Designing a minibinder against an SCP2 domain-containing protein

The target is an SCP2 domain-containing protein from Chloroflexota.

Target sequence: MFNNVTEMFDKLRERFNAEKARGDNAVIAFDLRGEGGGAFWLQVRDGALSLGEGTPPAEADAILRAEAADLMKIMGGELNPMMAFMSGKVKVERNMGIMMKLMGWFGL

Starting minibinder sequence: SSEEVRELYEAVERSGSPEAARLFLYFALLGFLMIFQDDDSEIGRALRRDMERVAREIRRVAAEAEAQ

The two are predicted to dock like this:
């Protein structure tokens, strides 16, 4: 569970598997609204992971949008993730195939 | 597994079902949240169980759409 950007980035770096990302090139943006949120991005370039804040280095292939507080509630067990997704509180936009690849990069 | 996830995605694409696609996006969201949970945590175990449930539902919905 992460409580700030630094923790989120550390966990992503820790869990990333470059072998699973070999040959992949993608940008995923995160638009986390509200207090404690921000704009972040994840880029994979031929197996190499990059992370940053603000404007992504290229047009995002997929965008996750949510209220930061809602994500914190989900990770704390206070909000049912299905309810959040079905009500539109958490959205994933654009390329479904990139989300499949993301799962592979992180051993899911 | 990565192979299971790919097979699930391919079933969704083959089905052409908007419902299956939406369920797959939810499945992917649960997977993303798992990145930040210890596998042995109560929340992590709950997320994994939900992912398994949703995977079964995706297969069912995709198969129904293909049969139409």
């Amino acid at each position: 569970m992460f409580n700030n950007v630094t923790e989120m980035f550390d966990k992503l770096r820790e869990r990333f598997n470059a072998e699973k990302a070999r040959g992949d090139n993608a940008v995923i943006a995160f638009d986390l609204r509200g207090e404690g949120g921000g704009a972040f991005w994840l880029q994979v370039r031929d197996g190499a992971l990059s992370l940053g804040e603000g404007t992504p280095p290229a047009e995002a292939d997929a965008i996750l949008r949510a209220e930061a507080a809602d994500l914190m509630k989900i990770m704390g067990g206070e909000l049912n993730p299905m309810m959040a997704f079905m009500s539109g509180k958490v959205k994933v936009e654009r390329n479904m195939g990139i989300m499949m690849k993301l799962m592979g990069w992180f051993g899911l | 597994s990565s192979e299971e996830v790919r097979e699930l995605y391919e079933a969704v694409e083959r089905s052409g079902s908007p419902e299956a696609a939406r369920l797959f996006l939810y499945f992917a969201l649960l997977g993303f949240l798992m990145i930040f949970q210890d596998d042995d945590s109560e929340i992590g175990r709950a997320l994994r169980r939900d992912m398994e449930r949703v995977a079964r539902e995706i297969r069912r919905v995709a198969a129904e759409a293909e049969a139409q």

All structures and binding effects described here are predicted by computation, and none has been measured.

The first mutant, p.Phe32Gln, is predicted to be severely harmful. In the starting design, our baseline, Phe32 projects from the binder's second helix and rests against the target's Phe30, Leu64 and Leu102. With glutamine there, the complex cannot be modelled reliably, so there are no new contacts to examine. A polar amide is presumably a poor substitute for an aromatic ring among hydrophobic side chains, which offer it no hydrogen-bonding partner.

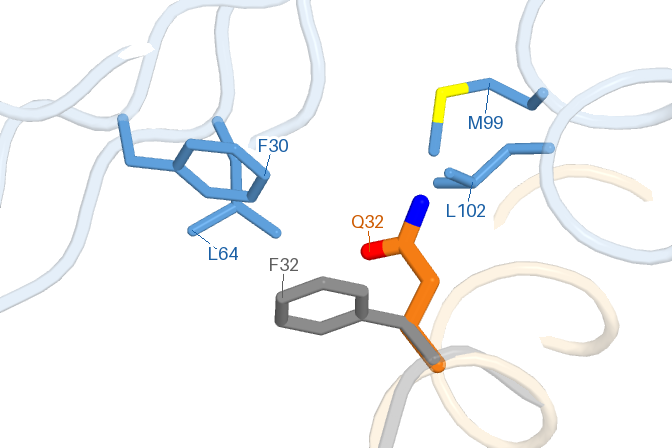
Close-up of p.Phe32Gln, with the old side chain in gray, the new one in orange, and the target's Phe30, Leu64, Met99 and Leu102 in blue. The close-ups each come from a single predicted structure, whose polar contacts are dashed; the text goes by what most predictions agree on, which may be fewer bonds.

The mutation p.Phe36Met is predicted to be harmless, though it brings no gain. At the end of the second helix, Phe36 meets the target's Met1, Phe2, Met8, Lys11 and Leu12. Methionine gives up Met1, keeps the others and reaches Met75. A flexible hydrophobic chain seems able to stand in for the ring here. With no improvement, the baseline stays as it is.

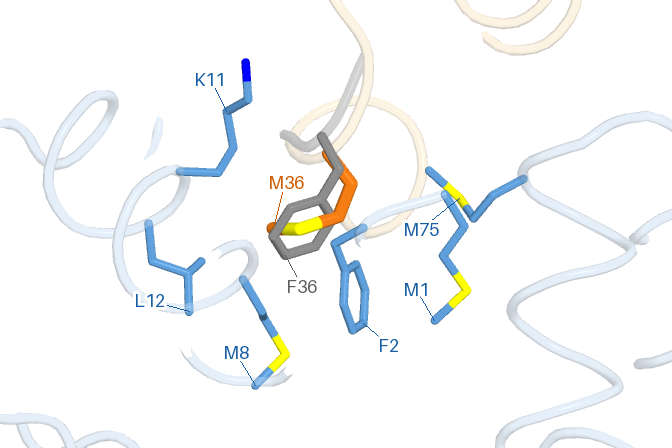
The p.Phe36Met site with target residues Met1, Phe2, Met8, Lys11, Leu12 and Met75.

For p.Val5Thr, the predicted effect is neutral. Val5, in the binder's first helix, lies against the target's Met100 and Met103. Threonine has nearly the same branched shape and keeps both contacts, while adding a hydrogen bond to the backbone of target Leu108. The bond may only repay the cost of taking a hydroxyl out of water, and the binder keeps valine.

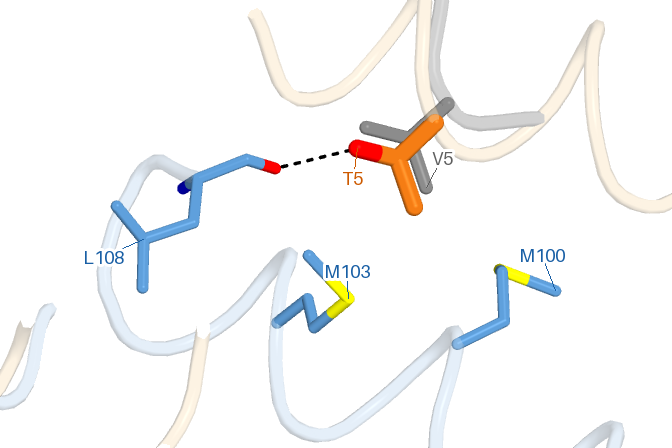
The p.Val5Thr site with target residues Met100, Met103 and Leu108.

Next, p.Ile43Gln is predicted to be harmless and leaves the baseline unchanged. Ile43, in the third helix, touches the target's Met75 and Gly76. Glutamine exchanges this packing for a hydrogen bond to the Gly76 backbone. Compare the same amide at position 32: here it finds a polar partner, which may explain why it is tolerated.

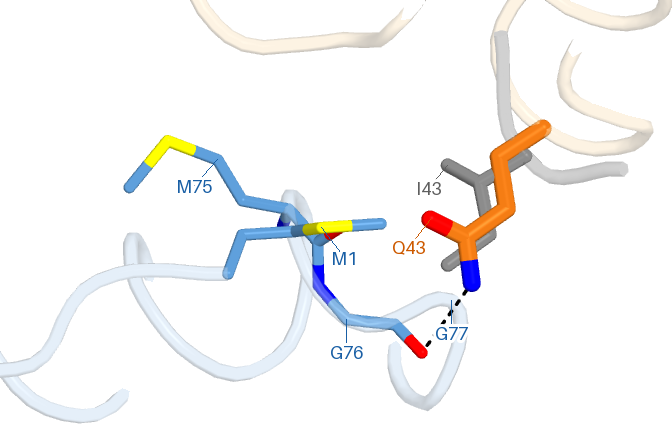
The p.Ile43Gln site with target residues Met1, Met75, Gly76 and Gly77.

The mutant p.Arg6Lys is predicted to make no real difference. Arginine and lysine at this first-helix position both lean on the target's Met100. Each has a positive charge at the end of a long aliphatic stem, and the stem is probably what the methionine uses. Arg6 stays.

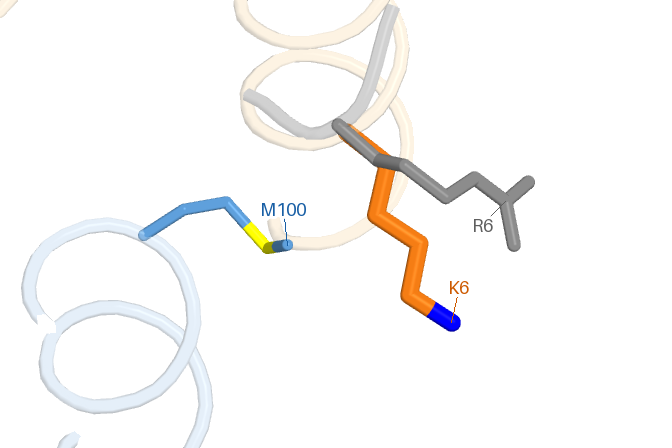
The p.Arg6Lys site with target residue Met100.

The double mutant p.Ser2Tyr/p.Gln37Phe is predicted to be harmful. Near the start of the first helix, Ser2 only grazes the target, whereas tyrosine lies against its Met100 and Gly104. In the loop after the second helix, the backbone of Gln37 hydrogen-bonds to target Arg15. Phenylalanine lacks that bond and instead touches the target's Met1 and Met75. Elsewhere, binder Ala21 loses target Met96, and binder Ile43 loses target Gly76. The added bulk may disturb the fit, but we cannot assign the blame to either mutation, and both are discarded.

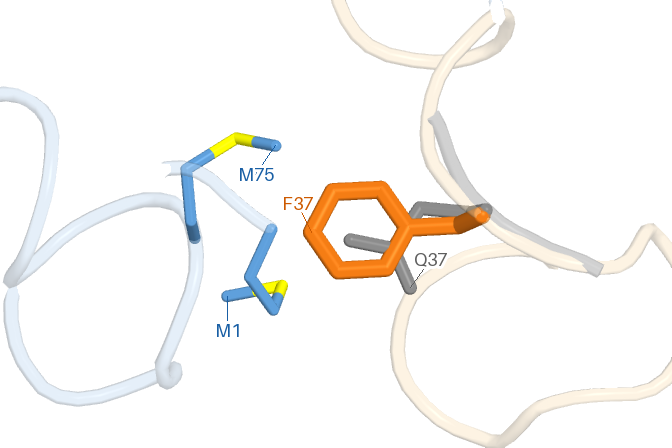
The p.Gln37Phe site with target residues Met1 and Met75.

With p.Gln37Asn, the change is predicted to be harmless. The shorter amide keeps the hydrogen bond to target Arg15, as is reasonable for a bond made by the binder's backbone. The neighbouring binder residue, Asp38, also forms a salt bridge with Arg15. This brings no net advantage, perhaps because water competes for the charges, and the baseline stands.

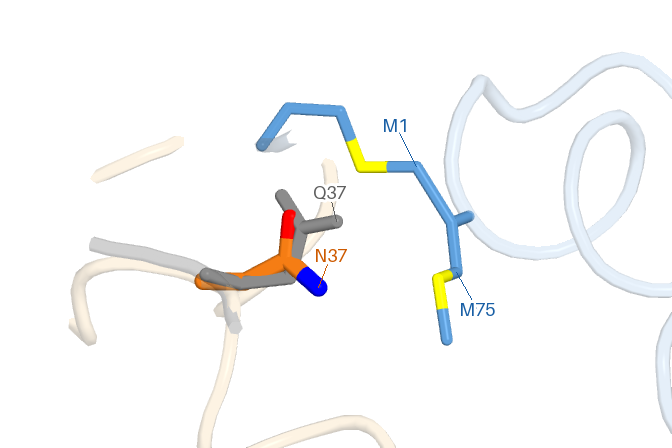
The p.Gln37Asn site with target residues Met1 and Met75.

The mutation p.Ser1Ile is predicted to be harmful. Serine at the binder's N-terminus scarcely reaches the target's Leu108. Isoleucine makes a proper hydrophobic contact with it, while binder Ala21 loses target Met96. These small changes do not clearly explain the result, but they show that a new hydrophobic contact need not improve a design. Ser1 is retained.

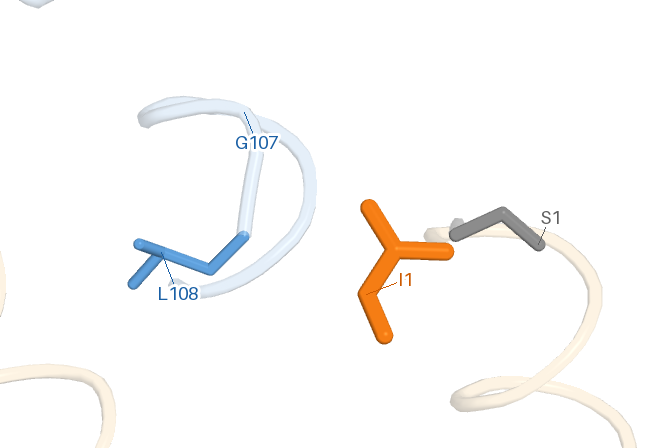
The p.Ser1Ile site with target residues Gly107 and Leu108.

A neutral outcome is predicted for p.Phe36Leu. Leucine keeps the target's Phe2, Met8 and Leu12 but lets go of Met1 and Lys11, and binder Ser2 gains hydrogen bonds to the backbone of target Leu108. As with methionine, a non-aromatic hydrophobic side chain appears sufficient at position 36. The baseline keeps phenylalanine.

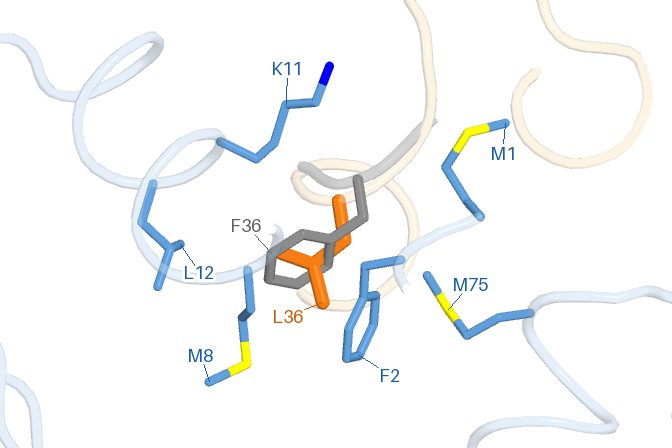
The p.Phe36Leu site with target residues Met1, Phe2, Met8, Lys11, Leu12 and Met75.

The pair p.Phe27Pro/p.Leu30Phe is predicted to be severely harmful. Both positions are in the second helix, where Phe27 contacts target Met103 and Leu30 contacts target Pro81. The mutant yields no trustworthy model of the complex and is dropped. Proline is a natural suspect, since it lacks the backbone NH needed to continue a helix. However, the larger ring at position 30 could also crowd the interface, and the pair does not separate these explanations.

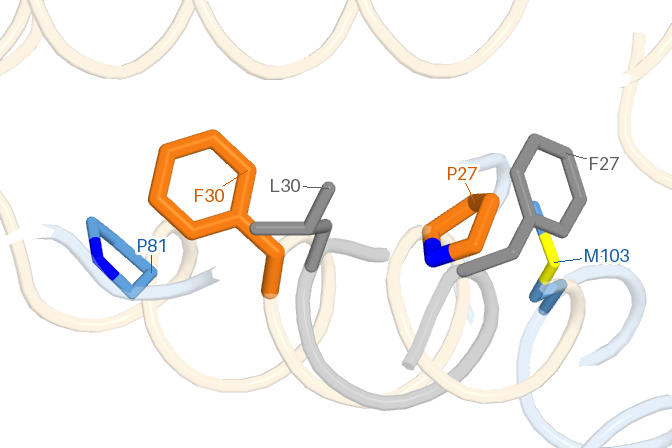
The p.Phe27Pro/p.Leu30Phe sites with target residues Pro81 and Met103.

The mutant p.Leu29Phe is predicted to be helpful. From the middle of the second helix, Leu29 touches the target's Phe85 and Val90. Phenylalanine keeps both and extends to Leu64, Leu71 and Ile74, which suggests that it fills hydrophobic space left empty by leucine. The gain comes even though binder Phe32 loses target Leu102 and binder Gln37 loses its bond to target Arg15 in this model. The design with Phe29 becomes the baseline.

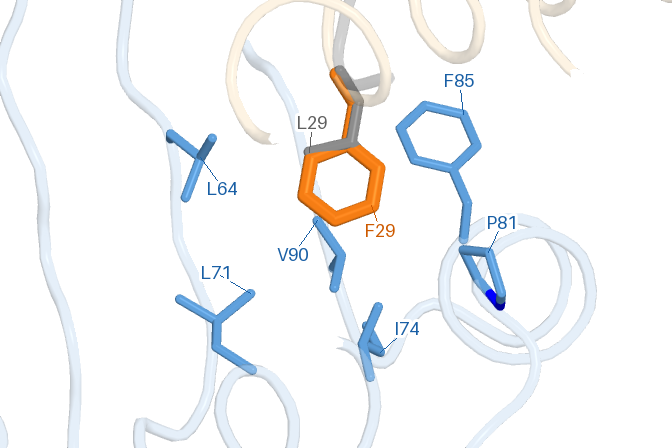
The p.Leu29Phe site with target residues Leu64, Leu71, Ile74, Pro81, Phe85 and Val90.

On this background, p.Leu25Phe is predicted to be helpful. One helical turn before Phe29, Leu25 meets the target's Phe85, Val92 and Met96. The ring leaves Phe85 and lies along the target stretch from Val92 through Glu93, Arg94 and Asn95 to Met96, also reaching Met99. Its broad face probably covers this surface better, since even polar residues offer carbon atoms for packing. The baseline now carries Phe25 and Phe29.

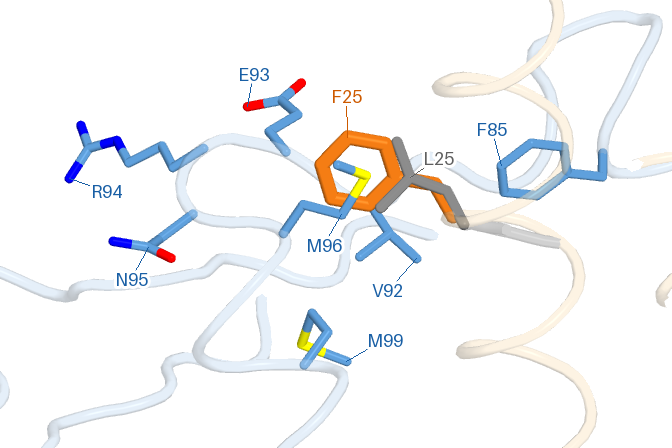
The p.Leu25Phe site with target residues Phe85, Val92, Glu93, Arg94, Asn95, Met96 and Met99.

The charge reversal p.Glu13Arg is predicted to be harmless. Glu13, in the first helix, touches the target's Met96, while arginine only brushes it. Neither forms a salt bridge with the target, so the sign of the charge seems to matter little here. The mutation is not carried forward.

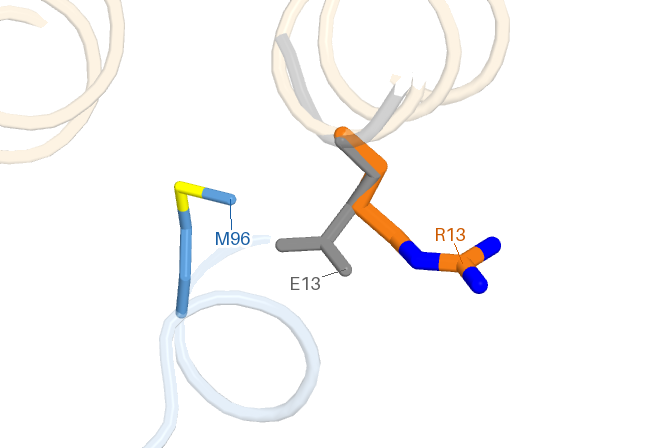
The p.Glu13Arg site with target residue Met96.

For p.Phe24Leu, the predicted effect is severely harmful. Phe24, in the second helix, spans the target's Met96, Met100 and Met103, and leucine falls short of Met103. The first helix also loses contacts: Arg6 with target Met100, and Val12 and Glu13 with target Met96. Aromatic rings pair well with methionine, and this one may also help seat the first helix, which would explain so large a penalty. Phe24 remains.

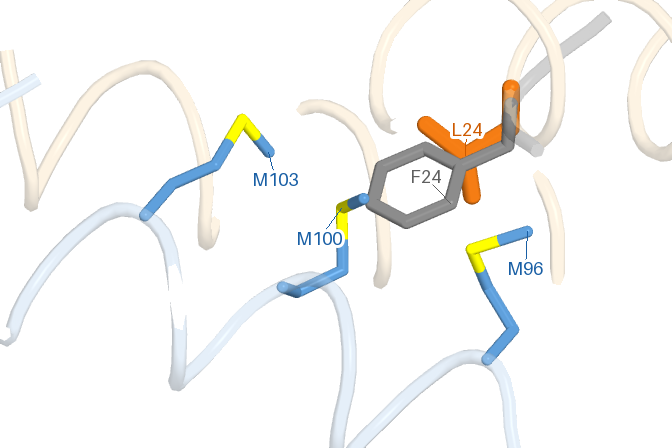
The p.Phe24Leu site with target residues Met96, Met100 and Met103.

The double mutant p.Arg22Lys/p.Gln37Ala is predicted to be helpful. In the baseline, Arg22 of the second helix makes only a glancing contact with target Phe85, whereas lysine settles against target Met86. Gln37 again has its backbone hydrogen bond to target Arg15 in the baseline model, and alanine preserves it. Binder Phe32 and Leu33 both gain target Phe2, and binder Ile43 shifts from target Gly76 to Met75. The interface may fit more snugly overall, but neither mutation can be credited alone. Both join the baseline.

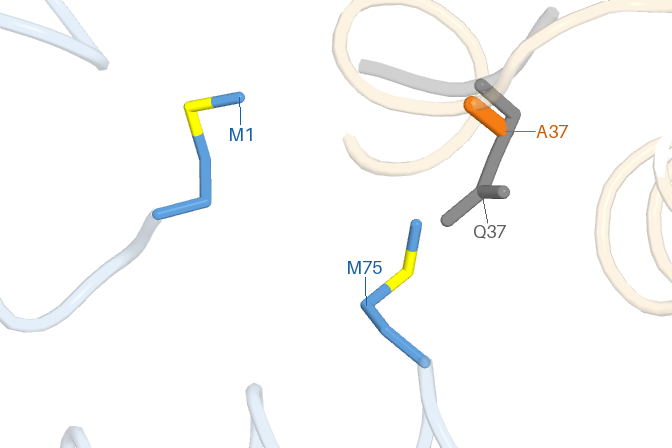
The p.Gln37Ala site with target residues Met1 and Met75.

The mutation p.Phe29Val is predicted to be harmful. Valine keeps the target's Phe85 and Val90 but loses Leu64, Leu71 and Ile74, the very residues that phenylalanine gained over leucine. Binder Lys22 and Tyr26 also lose target Met86. Taken together, the variants at position 29 suggest that hydrophobicity must come with enough size to fill the space. Phe29 is kept.

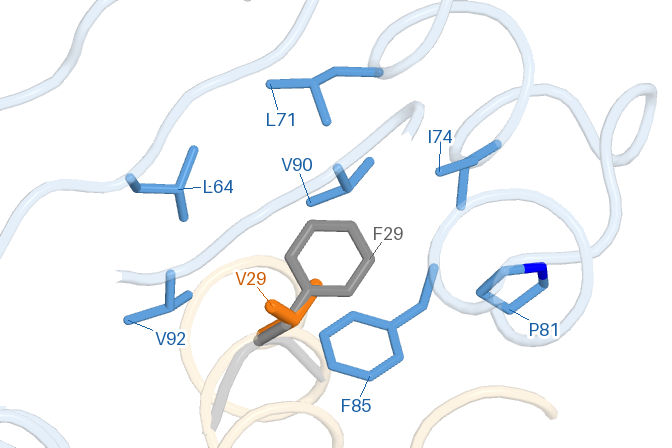
The p.Phe29Val site with target residues Leu64, Leu71, Ile74, Pro81, Phe85, Val90 and Val92.

Repeated on the current baseline, p.Phe36Leu is predicted to be harmless. Leucine holds the target's Phe2, Met8, Lys11 and Leu12, giving up Met1. Binder Asp38 gains a salt bridge to target Lys11, while binder Phe32 loses target Phe2, among other small shifts. The tolerance at position 36 thus carries over to a different background, and the baseline is unchanged.

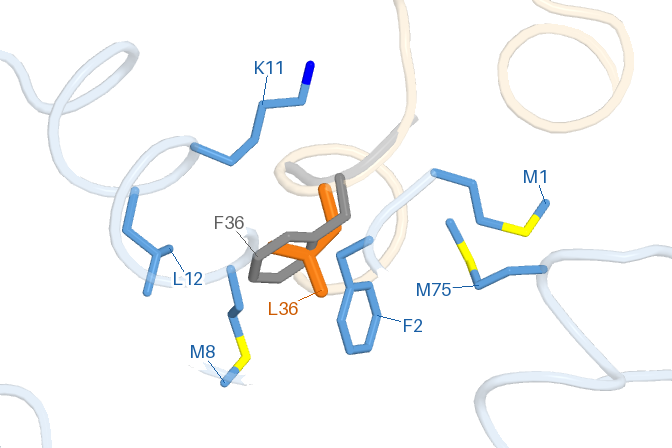
The p.Phe36Leu site with target residues Met1, Phe2, Met8, Lys11, Leu12 and Met75.

The best design overall is p.Arg22Lys/p.Leu25Phe/p.Leu29Phe/p.Gln37Ala. It is predicted to be far better than the starting design, and its interface is modelled with confidence.

Final minibinder sequence: SSEEVRELYEAVERSGSPEAAKLFFYFAFLGFLMIFADDDSEIGRALRRDMERVAREIRRVAAEAEAQ

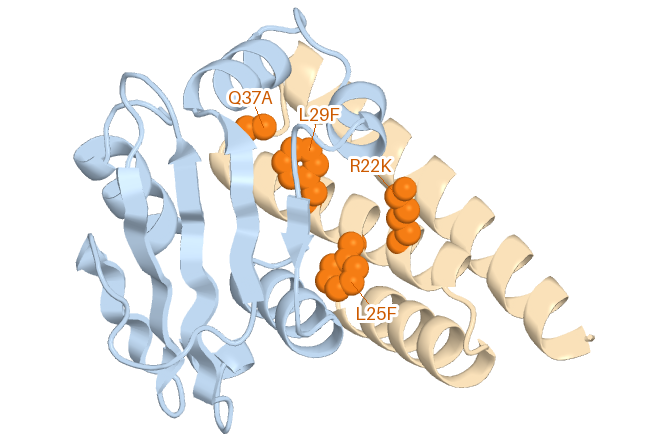
The whole final complex, with the target in pale blue, the binder in pale orange and the side chains that differ from the start as orange spheres.

For this target, the predictions favor an intact second helix that presents large hydrophobic side chains to a methionine-rich surface. Phenylalanine is preferred at binder position 24, across the target's Met96, Met100 and Met103; at 25, along the target segment from Val92 to Met99; and at 29, among the target's Leu64, Leu71, Ile74, Phe85 and Val90. Binder Phe32, against the target's Phe2, Phe30 and Leu64, is best left in place, although glutamine is the only alternative examined. Position 36 accepts phenylalanine, methionine or leucine.

Around this core, the favored design has backbone hydrogen bonds from binder Met34, Ile35 and Ala37 to target Arg15, and binder Tyr26 bonds to the backbone of target Met82. Lys22 and Ala37 are favored as a pair. Binder positions 5, 6, 13 and 43 tolerate the polar or charged replacements tried, and the mutants with extra hydrogen bonds or salt bridges at the edges show no predicted advantage.

The predictions argue against smaller side chains at binder positions 24 and 29, a polar amide at 32, and isoleucine at 1. They also disfavor proline at 27 combined with phenylalanine at 30, and aromatic rings added together at 2 and 37. Extra bulk is favored where the target appears to have room to receive it, as at positions 25 and 29.